# Antibody Fv edits against ribosome-binding factor A

The target was ribosome-binding factor A from Planctomycetota.

Target sequence: MPNRRQERMARVIKEAVSDIINNHLQDPRIEGFISVTEVKTEPDLKSAEVYISIMAENDIKQRLSYTAIQHAVGRIQALLGDYIESRYCPHLYLHLDERMKKTMETMRLIDEVSKEFKKESDTDSETESEEEEK

Starting Fv, numbered sequentially along each chain: VH: EVQLLESGPGLVKPSQTLSLTCTVSGGSISDIDYLWSWIRQHPGKGLEWIGYIFGNVGARYNPSLKSRVAMSVDTSKNQFSLTLSSVTAADTAVYYCARTDTELLSFDIWGQGTLVTVSS VL: DIQMTQSPSSLSASVGDRVTIACRASQSVHKFLNWYQQKPGKAPKLLIYAASNLQSGVPSRFSGSGSGTDFTLTISSVRPEDFATYFCQQGLSLPLTFGQGTKVDIK

In silico complex, binder last:
């Protein structure tokens, strides 16, 4: 269970990294709705795991944005020092959080299955109608 | 070894559009580590960054030129291009293309430069 | 826009002299400061990136220091091939901007 220092640092990092990614990165590949979903700090506060969610137009644009953010980790690390009042800044490890994407894909598959049931019902109705006329 | 070479007309009349192309050899314009810039240098003056582009994804331009500038990439020819519309004598400069590191935003490889003169 | 100011605008030096060029940013650029050398009729050449890192192939007599707003390029013992114009450039935010240049001439 993280201590109060870990929890406070995680909150600072979450807010700072979100601000940096959305307002201070200059790479044209970075687009879409980007949020920091979770930050896990180590007990010694030397490192932090940062999870980001990227909702982009498609998977290709999501991967391009993530790649650009990963290439900018040094910039994010340098700028993070402006938000942290301590003398040291935790080393950041960035991860792509795909939980929301997976949820939406599951909902899309459920909708596709529902449409297939409707198509099969319509086909059975047509077949029954033709048999009655004959 | 990556090399860059600018090409285009050296003389452009006022109010016309300046068009330049940079050919990249020894490397790929689609390399994920790099952006591709145009930079100009007025006679006896300093350097001015015009803009950079990443593949067919997007470009960023100096706000001072944004209304007149466009950049594009032709991946099949391994080239990127600059257009600057409605030119005046103030646009007379040596134009360089440069490879730009995505993390540092440093210009680690430059073309040799091409002088463009805007004159009647 | 972040303005980059170099000093001096020009200087004269003899071979063997220690040459120091200053660059000041109008606001912090952290370590995102690069140095270039330009000889007459030639394109600029990257010397130093991220304030203090020597680009491959650059002689060790060149060094850079500083962070934030104040940066220095030093040539420990100037050689005949070092007479050129030097530019600093910030790589933090758009538009990317250069200093006005420092011309180093032979005395």
């Amino acid at each position: 269970m993280p201590n109060r220092r870990q929890e406070r640092m995680a909150r600072v990092i979450k807010e700072a990294v979100s601000d940096i990614i959305n307002n201070h990165l200059q790479d044209p590949r970075i687009e879409g709705f980007i949020s920091v979903t979770e930050v896990k700090t180590e007990p010694d506060l030397k490192s932090a795991e940062v999870y980001i969610s990227i909702m982009a137009e498609n998977d290709i644009k999501q991967r391009l944005s993530y790649t650009a953010i990963q290439h900018a980790v040094g910039r994010i690390q340098a700028l993070l020092g402006d938000y942290i009042e301590s003398r040291y800044c935790p080393h950041l490890y960035l991860h792509l959080d795909e939980r929301m994407k997976k949820t939406m894909e599951t909902m899309r598959l459920i909708d596709e299955v529902s449409k297939e049931f409707k198509k099969e019902s319509d086909t059975d109705s047509e077949t029954e109608s033709e048999e009655e006329e004959k | 070894e990556v090399q860059l070479l600018e090409s285009g007309p050296g003389l452009v009349k006022p109010s016309q559009t300046l068009s330049l192309t940079c050919t990249v050899s020894g490397g790929s314009i689609s390399d994920i580590d790099y952006l591709w810039s145009w930079i100009r240098q007025h006679p006896g003056k300093g350097l001015e960054w015009i803009g950079y582009i990443f593949g067919n994804v997007g470009a960023r331009y100096n706000p001072s030129l944004k209304s007149r500038v466009a950049m594009s990439v032709d991946t099949s020819k391994n080239q990127f291009s600059l257009t600057l519309s409605s030119v005046t004598a103030a646009d007379t400069a040596v134009y360089y293309c440069a490879r730009t590191d995505t993390e540092l935003l440093s210009f680690d490889i430059w073309g040799q430069g091409t002088l463009v003169t805007v004159s009647s | 826009d972040i303005q980059m100011t170099q000093s001096p605008s020009s200087l004269s030096a003899s071979v063997g002299d220690r040459v120091t060029i200053a660059c000041r940013a109008s606001q912090s650029v952290h370590k995102f400061l690069n140095w270039y050398q330009q000889k007459p009729g030639k394109a600029p050449k990257l010397l130093i990136y991220a304030a203090s890192n020597l680009q491959s192939g650059v002689p060790s007599r060149f060094s850079g220091s500083g962070s934030g707003t104040d940066f220095t390029l030093t040539i420990s013992s100037v050689r005949p091939e070092d007479f050129a114009t030097y530019f600093c450039q910030q790589g933090l935010s758009l538009p990317l901007t250069f200093g006005q240049g420092t011309k180093v001439d032979i005395k």

All structures and binding outcomes here were predicted by computer, and none was measured.

## Heavy-chain I32G and E103G

Heavy-chain Ile32, in CDR-H1, lay against target His71 and hydrogen-bonded through its backbone to target Arg29. Heavy-chain Glu103, in CDR-H3, made a backbone hydrogen bond to target Arg75. The model suggested that changing both to glycine left affinity about where it was, so the starting Fv remained the working design.

Both backbone bonds survived, and Gly32 added one to His71. Heavy-chain Leu105 gained contact with target Gln26, and light-chain His30 packed against target Asp82. Backbone bonds need no side chain, which probably explained the tolerance.

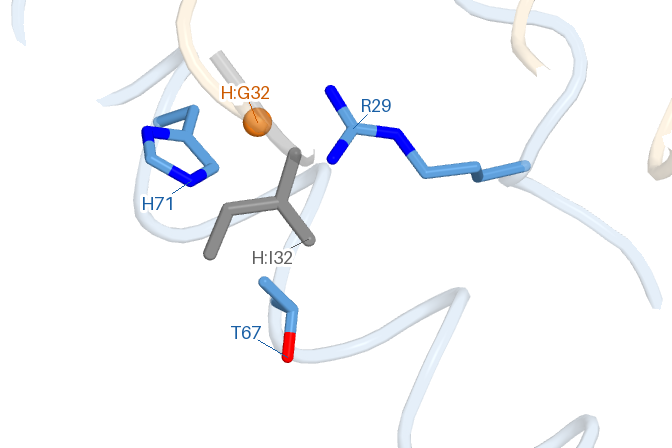
Heavy-chain I32G near target Arg29, Thr67 and His71, with the old side chain gray, the new one orange and target residues blue. Here and below, any dashes link polar atoms that lie close in one sampled model; the text goes by what most predictions agree on, which may be fewer bonds.

## Heavy-chain V57W

Heavy-chain Val57, in CDR-H2, rested against target Arg29. Relative to the working design, V57W was predicted to strongly disfavor complex formation. The mutant could not be placed reliably on the target, perhaps because the indole was too bulky for this spot.

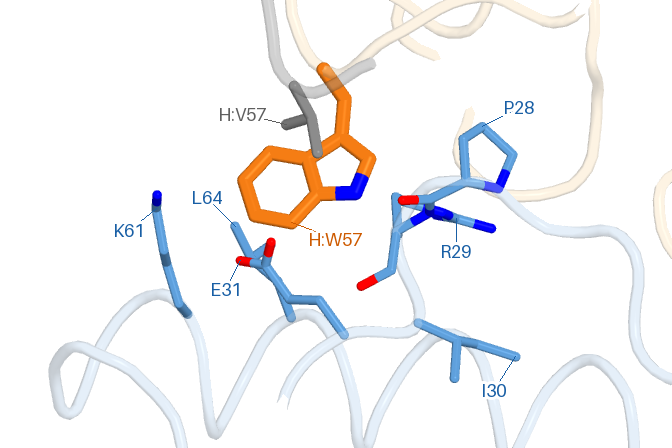
Heavy-chain V57W with target Pro28, Arg29, Ile30, Glu31, Lys61 and Leu64.

## Heavy-chain Y52T and E103Q

Heavy-chain Tyr52, in CDR-H2, touched target Pro28 and hydrogen-bonded to the backbone of target Gln26, while heavy-chain Glu103 bonded to Arg75. Given Y52T and E103Q, the mutant was expected to fall far short of the working design in binding.

No dependable binding geometry emerged. Threonine was probably too short to replace tyrosine, and glutamine removed a negative charge near Arg75, but the two effects could not be separated.

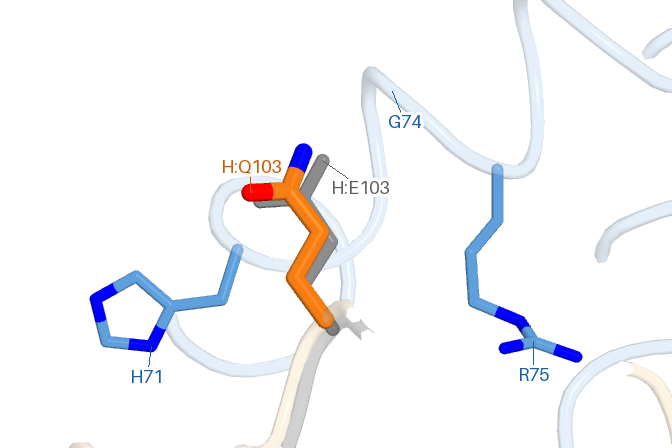
Heavy-chain E103Q, laid onto the earlier design's pose, with target His71, Gly74 and Arg75.

## Light-chain L94H

Light-chain Leu94, in CDR-L3, lay against target Gln26. The L94H mutant was predicted to bind much less avidly than the working design. Its placement was uncertain, but a flat, polar imidazole may have been a poor substitute for leucine's nonpolar surface.

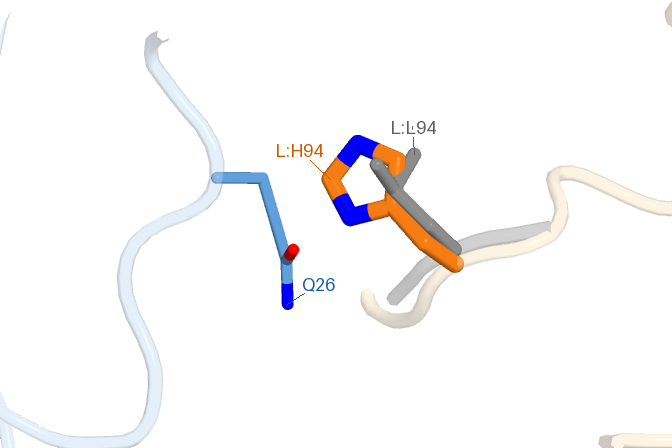
Light-chain L94H, laid onto the earlier design's pose, beside target Gln26.

## Heavy-chain L105V and light-chain L92N

Heavy-chain Leu105 only grazed target Arg75, to which light-chain Leu92 made a backbone hydrogen bond. With L105V and L92N together, the prediction left the working design as the better binder by far.

The model found no convincing complex. Asparagine could in principle keep a backbone bond, so the earlier contacts did not explain the loss or single out either edit.

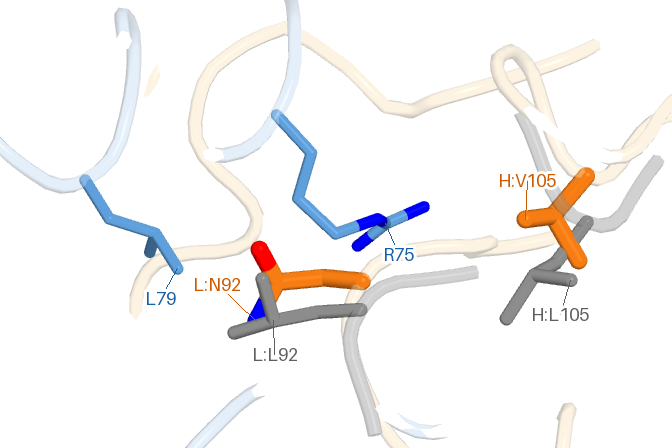
Light-chain L92N and heavy-chain L105V with target Arg75 and Leu79.

## Heavy-chain F54I

Heavy-chain Phe54, in CDR-H2, packed against target Arg29. F54I was flagged for a possible large loss of predicted affinity. The mutant had no reliable pose. An aromatic face can form a cation–π interaction with arginine, and isoleucine may have forfeited that.

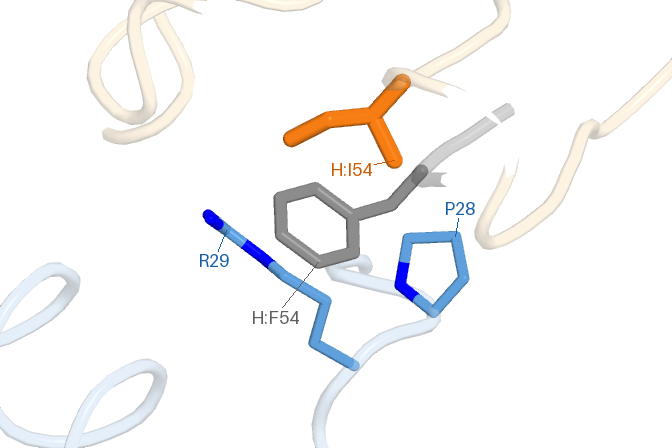
Heavy-chain F54I beside target Pro28 and Arg29.

## Heavy-chain E103K

This edit reversed the charge of heavy-chain Glu103, whose backbone bonded to target Arg75. The model suggested that E103K left affinity lower than before. The binding geometry was unresolved. Since glycine had been tolerated in a double mutant, repulsion between lysine and Arg75 seemed likelier than a need for glutamate itself.

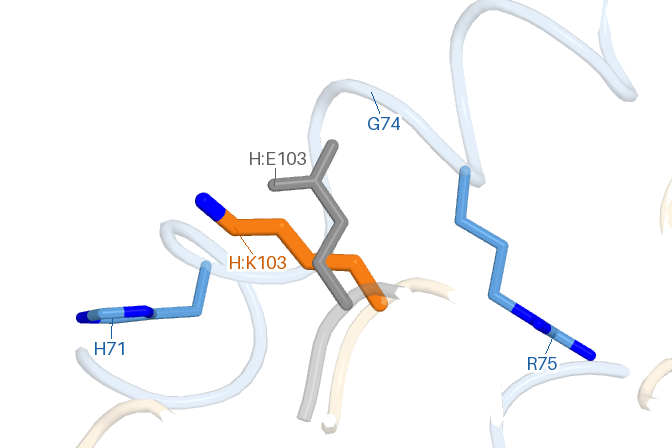
Heavy-chain E103K with target His71, Gly74 and Arg75.

## Light-chain F32L

Light-chain Phe32, in CDR-L1, covered Arg75 and Ala78 on a target helix. Relative to the working design, F32L seemed in the model to strongly disfavor binding. No trustworthy pose was found. Leucine kept the hydrophobicity but probably lacked the broad, flat face needed to span both residues.

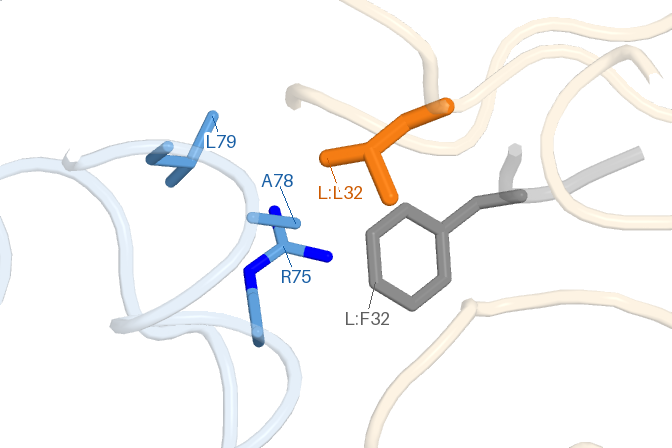
Light-chain F32L with target Arg75, Ala78 and Leu79.

## Heavy-chain L35F

Heavy-chain Leu35, in CDR-H1, touched Pro28 in a target loop. Given L35F, the mutant was expected to surpass the working design in binding, and it became the new working design.

Phe35 kept the Pro28 contact and also reached target Asp27. Aromatic rings pack well against proline, and the larger side chain probably covered more of the loop.

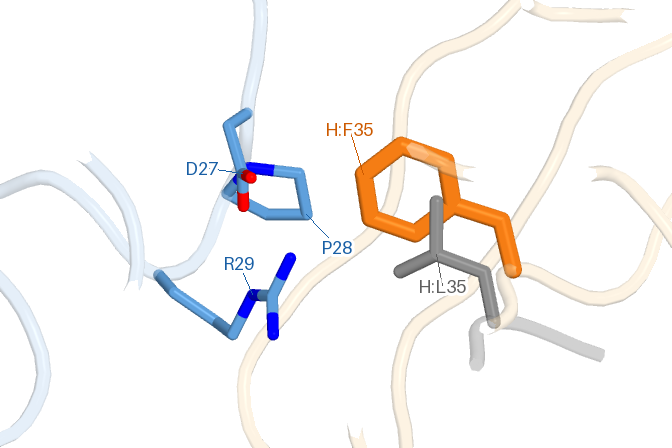
Heavy-chain L35F with target Asp27, Pro28 and Arg29.

## Heavy-chain F54L

Heavy-chain Phe54, the neighbor of target Arg29, became leucine, with Phe35 retained. This mutant was predicted to bind far less avidly than the working design. Like F54I, it could not be positioned with confidence. Two aliphatic replacements faring alike suggested that the ring mattered beyond its hydrophobicity.

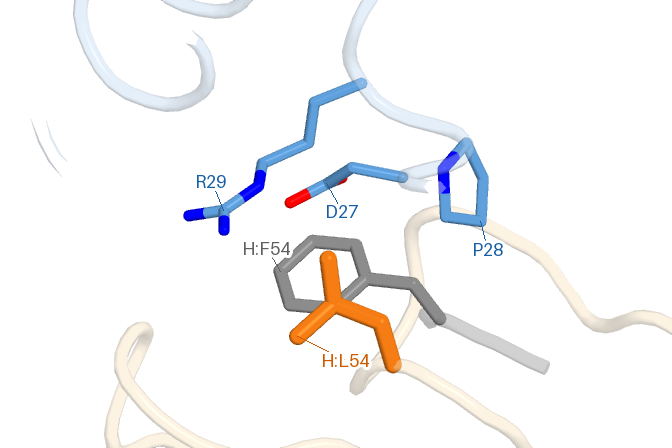
Heavy-chain F54L with target Asp27, Pro28 and Arg29.

## Heavy-chain F35L and R60N

Heavy-chain Phe35 contacted target Asp27 and Pro28, and heavy-chain Arg60, in CDR-H2, also leaned on Pro28. With F35L and R60N, the working design was predicted to remain much the better binder.

The complex was poorly defined. F35L undid the earlier gain, but the starting Fv had bound in the model with leucine there. Shortening Arg60 therefore probably contributed too, by removing more packing around Pro28.

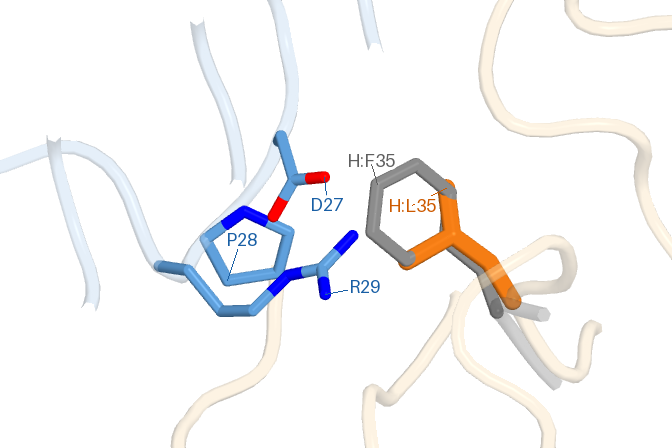
Heavy-chain F35L with target Asp27, Pro28 and Arg29.

## Heavy-chain D33E

Heavy-chain Asp33, in CDR-H1, hydrogen-bonded to target His71. D33E was flagged as making little difference to predicted affinity and was not carried forward.

Glu33 held no consistent target contact. However, heavy-chain Leu105 settled against target Arg75, and light-chain His30 touched target Ala78 and hydrogen-bonded to its backbone. Either these gains compensated, or the His71 bond had been worth little.

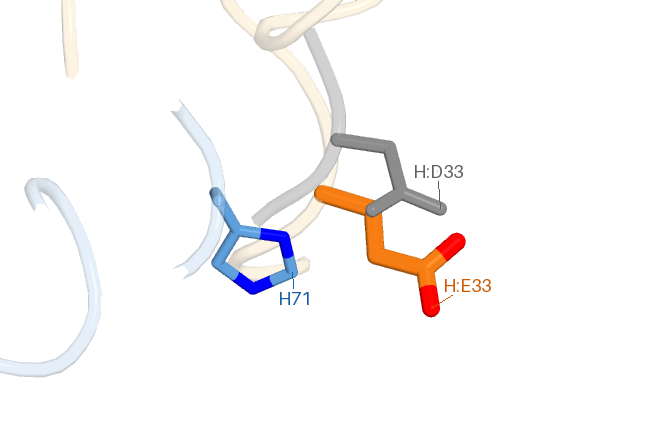
Heavy-chain D33E beside target His71.

## Heavy-chain E103P

This edit put proline at heavy-chain Glu103, whose backbone bonded to target Arg75. The model suggested that E103P left affinity far lower than before.

Pro103 touched target His71, but the Arg75 bond was gone. Heavy-chain Ile32 reached target Leu64, while heavy-chain Phe35 and Thr102 met target Arg29 and heavy-chain Val57 left it. Proline's rigid backbone probably reshaped CDR-H3, at a cost that the added packing did not repay.

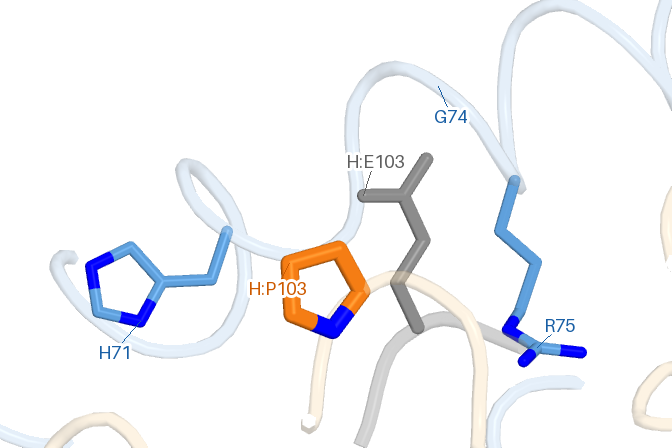
Heavy-chain E103P with target His71, Gly74 and Arg75.

## Heavy-chain E103R and light-chain F32G

Heavy-chain Glu103 bonded to target Arg75, and light-chain Phe32 lay across Arg75 and Ala78. Relative to the working design, E103R with F32G was predicted to strongly disfavor complex formation.

Arg103 kept the backbone bond and touched target His71, whereas Gly32 had no lasting target contact. Both the positive charge and the missing ring may have hurt, as E103K and F32L had suggested.

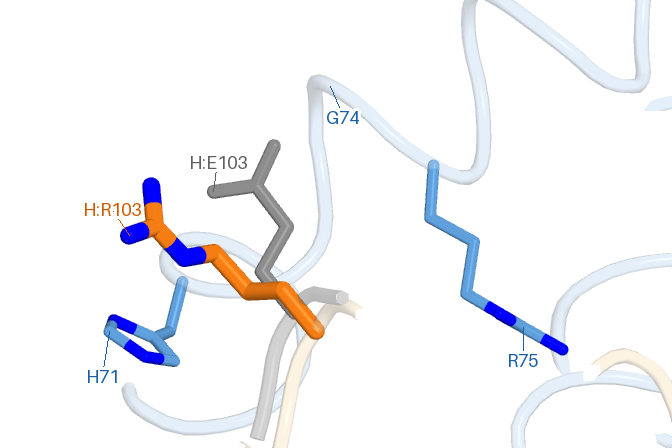
Heavy-chain E103R with target His71, Gly74 and Arg75.

## Heavy-chain G58Y and light-chain S93E

Heavy-chain Gly58, in CDR-H2, just brushed target Pro28, and light-chain Ser93, in CDR-L3, had no stable target contact. Given G58Y and S93E, the mutant was expected to surpass the working design in binding, and both edits were kept.

Tyr58 packed against target Pro28, Arg29, Glu31 and Leu64 and hydrogen-bonded to Glu31. Glu93 only skimmed target Gln26. Heavy-chain Phe35 gained contact with Arg29 as heavy-chain Val57 lost it, and heavy-chain Leu105 reached Gln26. The contacts suggested that tyrosine filled unused space between loop and helix, although neither edit was tested alone.

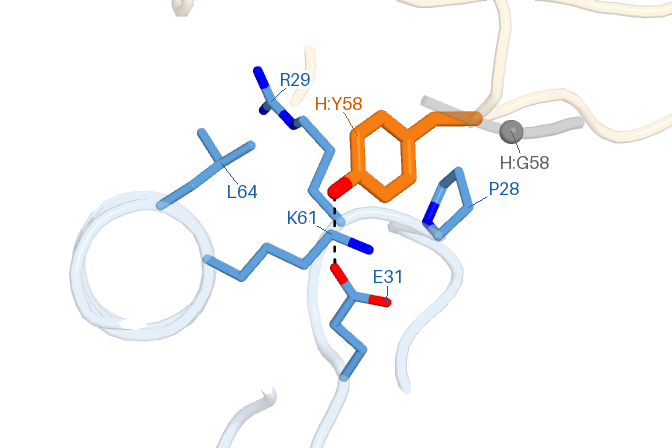
Heavy-chain G58Y with target Pro28, Arg29, Glu31, Lys61 and Leu64.

## Final design

The best design carried heavy-chain L35F and G58Y and light-chain S93E. It was predicted to bind far better than the starting Fv, with moderate confidence in the modelled interface.

Final sequence: VH: EVQLLESGPGLVKPSQTLSLTCTVSGGSISDIDYFWSWIRQHPGKGLEWIGYIFGNVYARYNPSLKSRVAMSVDTSKNQFSLTLSSVTAADTAVYYCARTDTELLSFDIWGQGTLVTVSS VL: DIQMTQSPSSLSASVGDRVTIACRASQSVHKFLNWYQQKPGKAPKLLIYAASNLQSGVPSRFSGSGSGTDFTLTISSVRPEDFATYFCQQGLELPLTFGQGTKVDIK

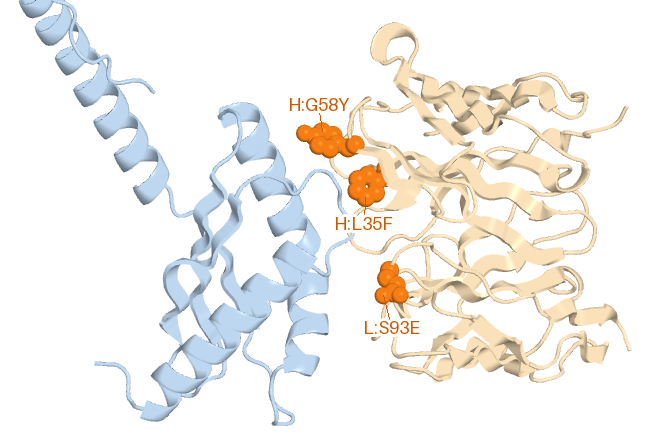
The final complex, with the target pale blue, the binder pale orange and side chains that differ from the start as orange spheres.

## What the target wanted

On the target loop from Gln26 to Glu31, the predictions favored aromatic side chains: heavy-chain Phe35 against Pro28, heavy-chain Phe54 against Arg29 and, from a paired edit, heavy-chain Tyr58 reaching Glu31. They also favored keeping light-chain Leu94 at Gln26 and, less certainly, heavy-chain Tyr52 and Arg60.

On the helical surface, they favored the light-chain Phe32 ring over Arg75 and Ala78. Arg75 also held backbone bonds from heavy-chain Glu103 and light-chain Gly91 and Leu92, while light-chain His30 bonded to target Asp82. The side chains at heavy-chain 32 and 33, near His71, appeared more forgiving.

The predictions argued against replacing the interface phenylalanines with aliphatic residues, and against tryptophan at heavy-chain 57, histidine at light-chain 94, and proline or positive charge at heavy-chain 103.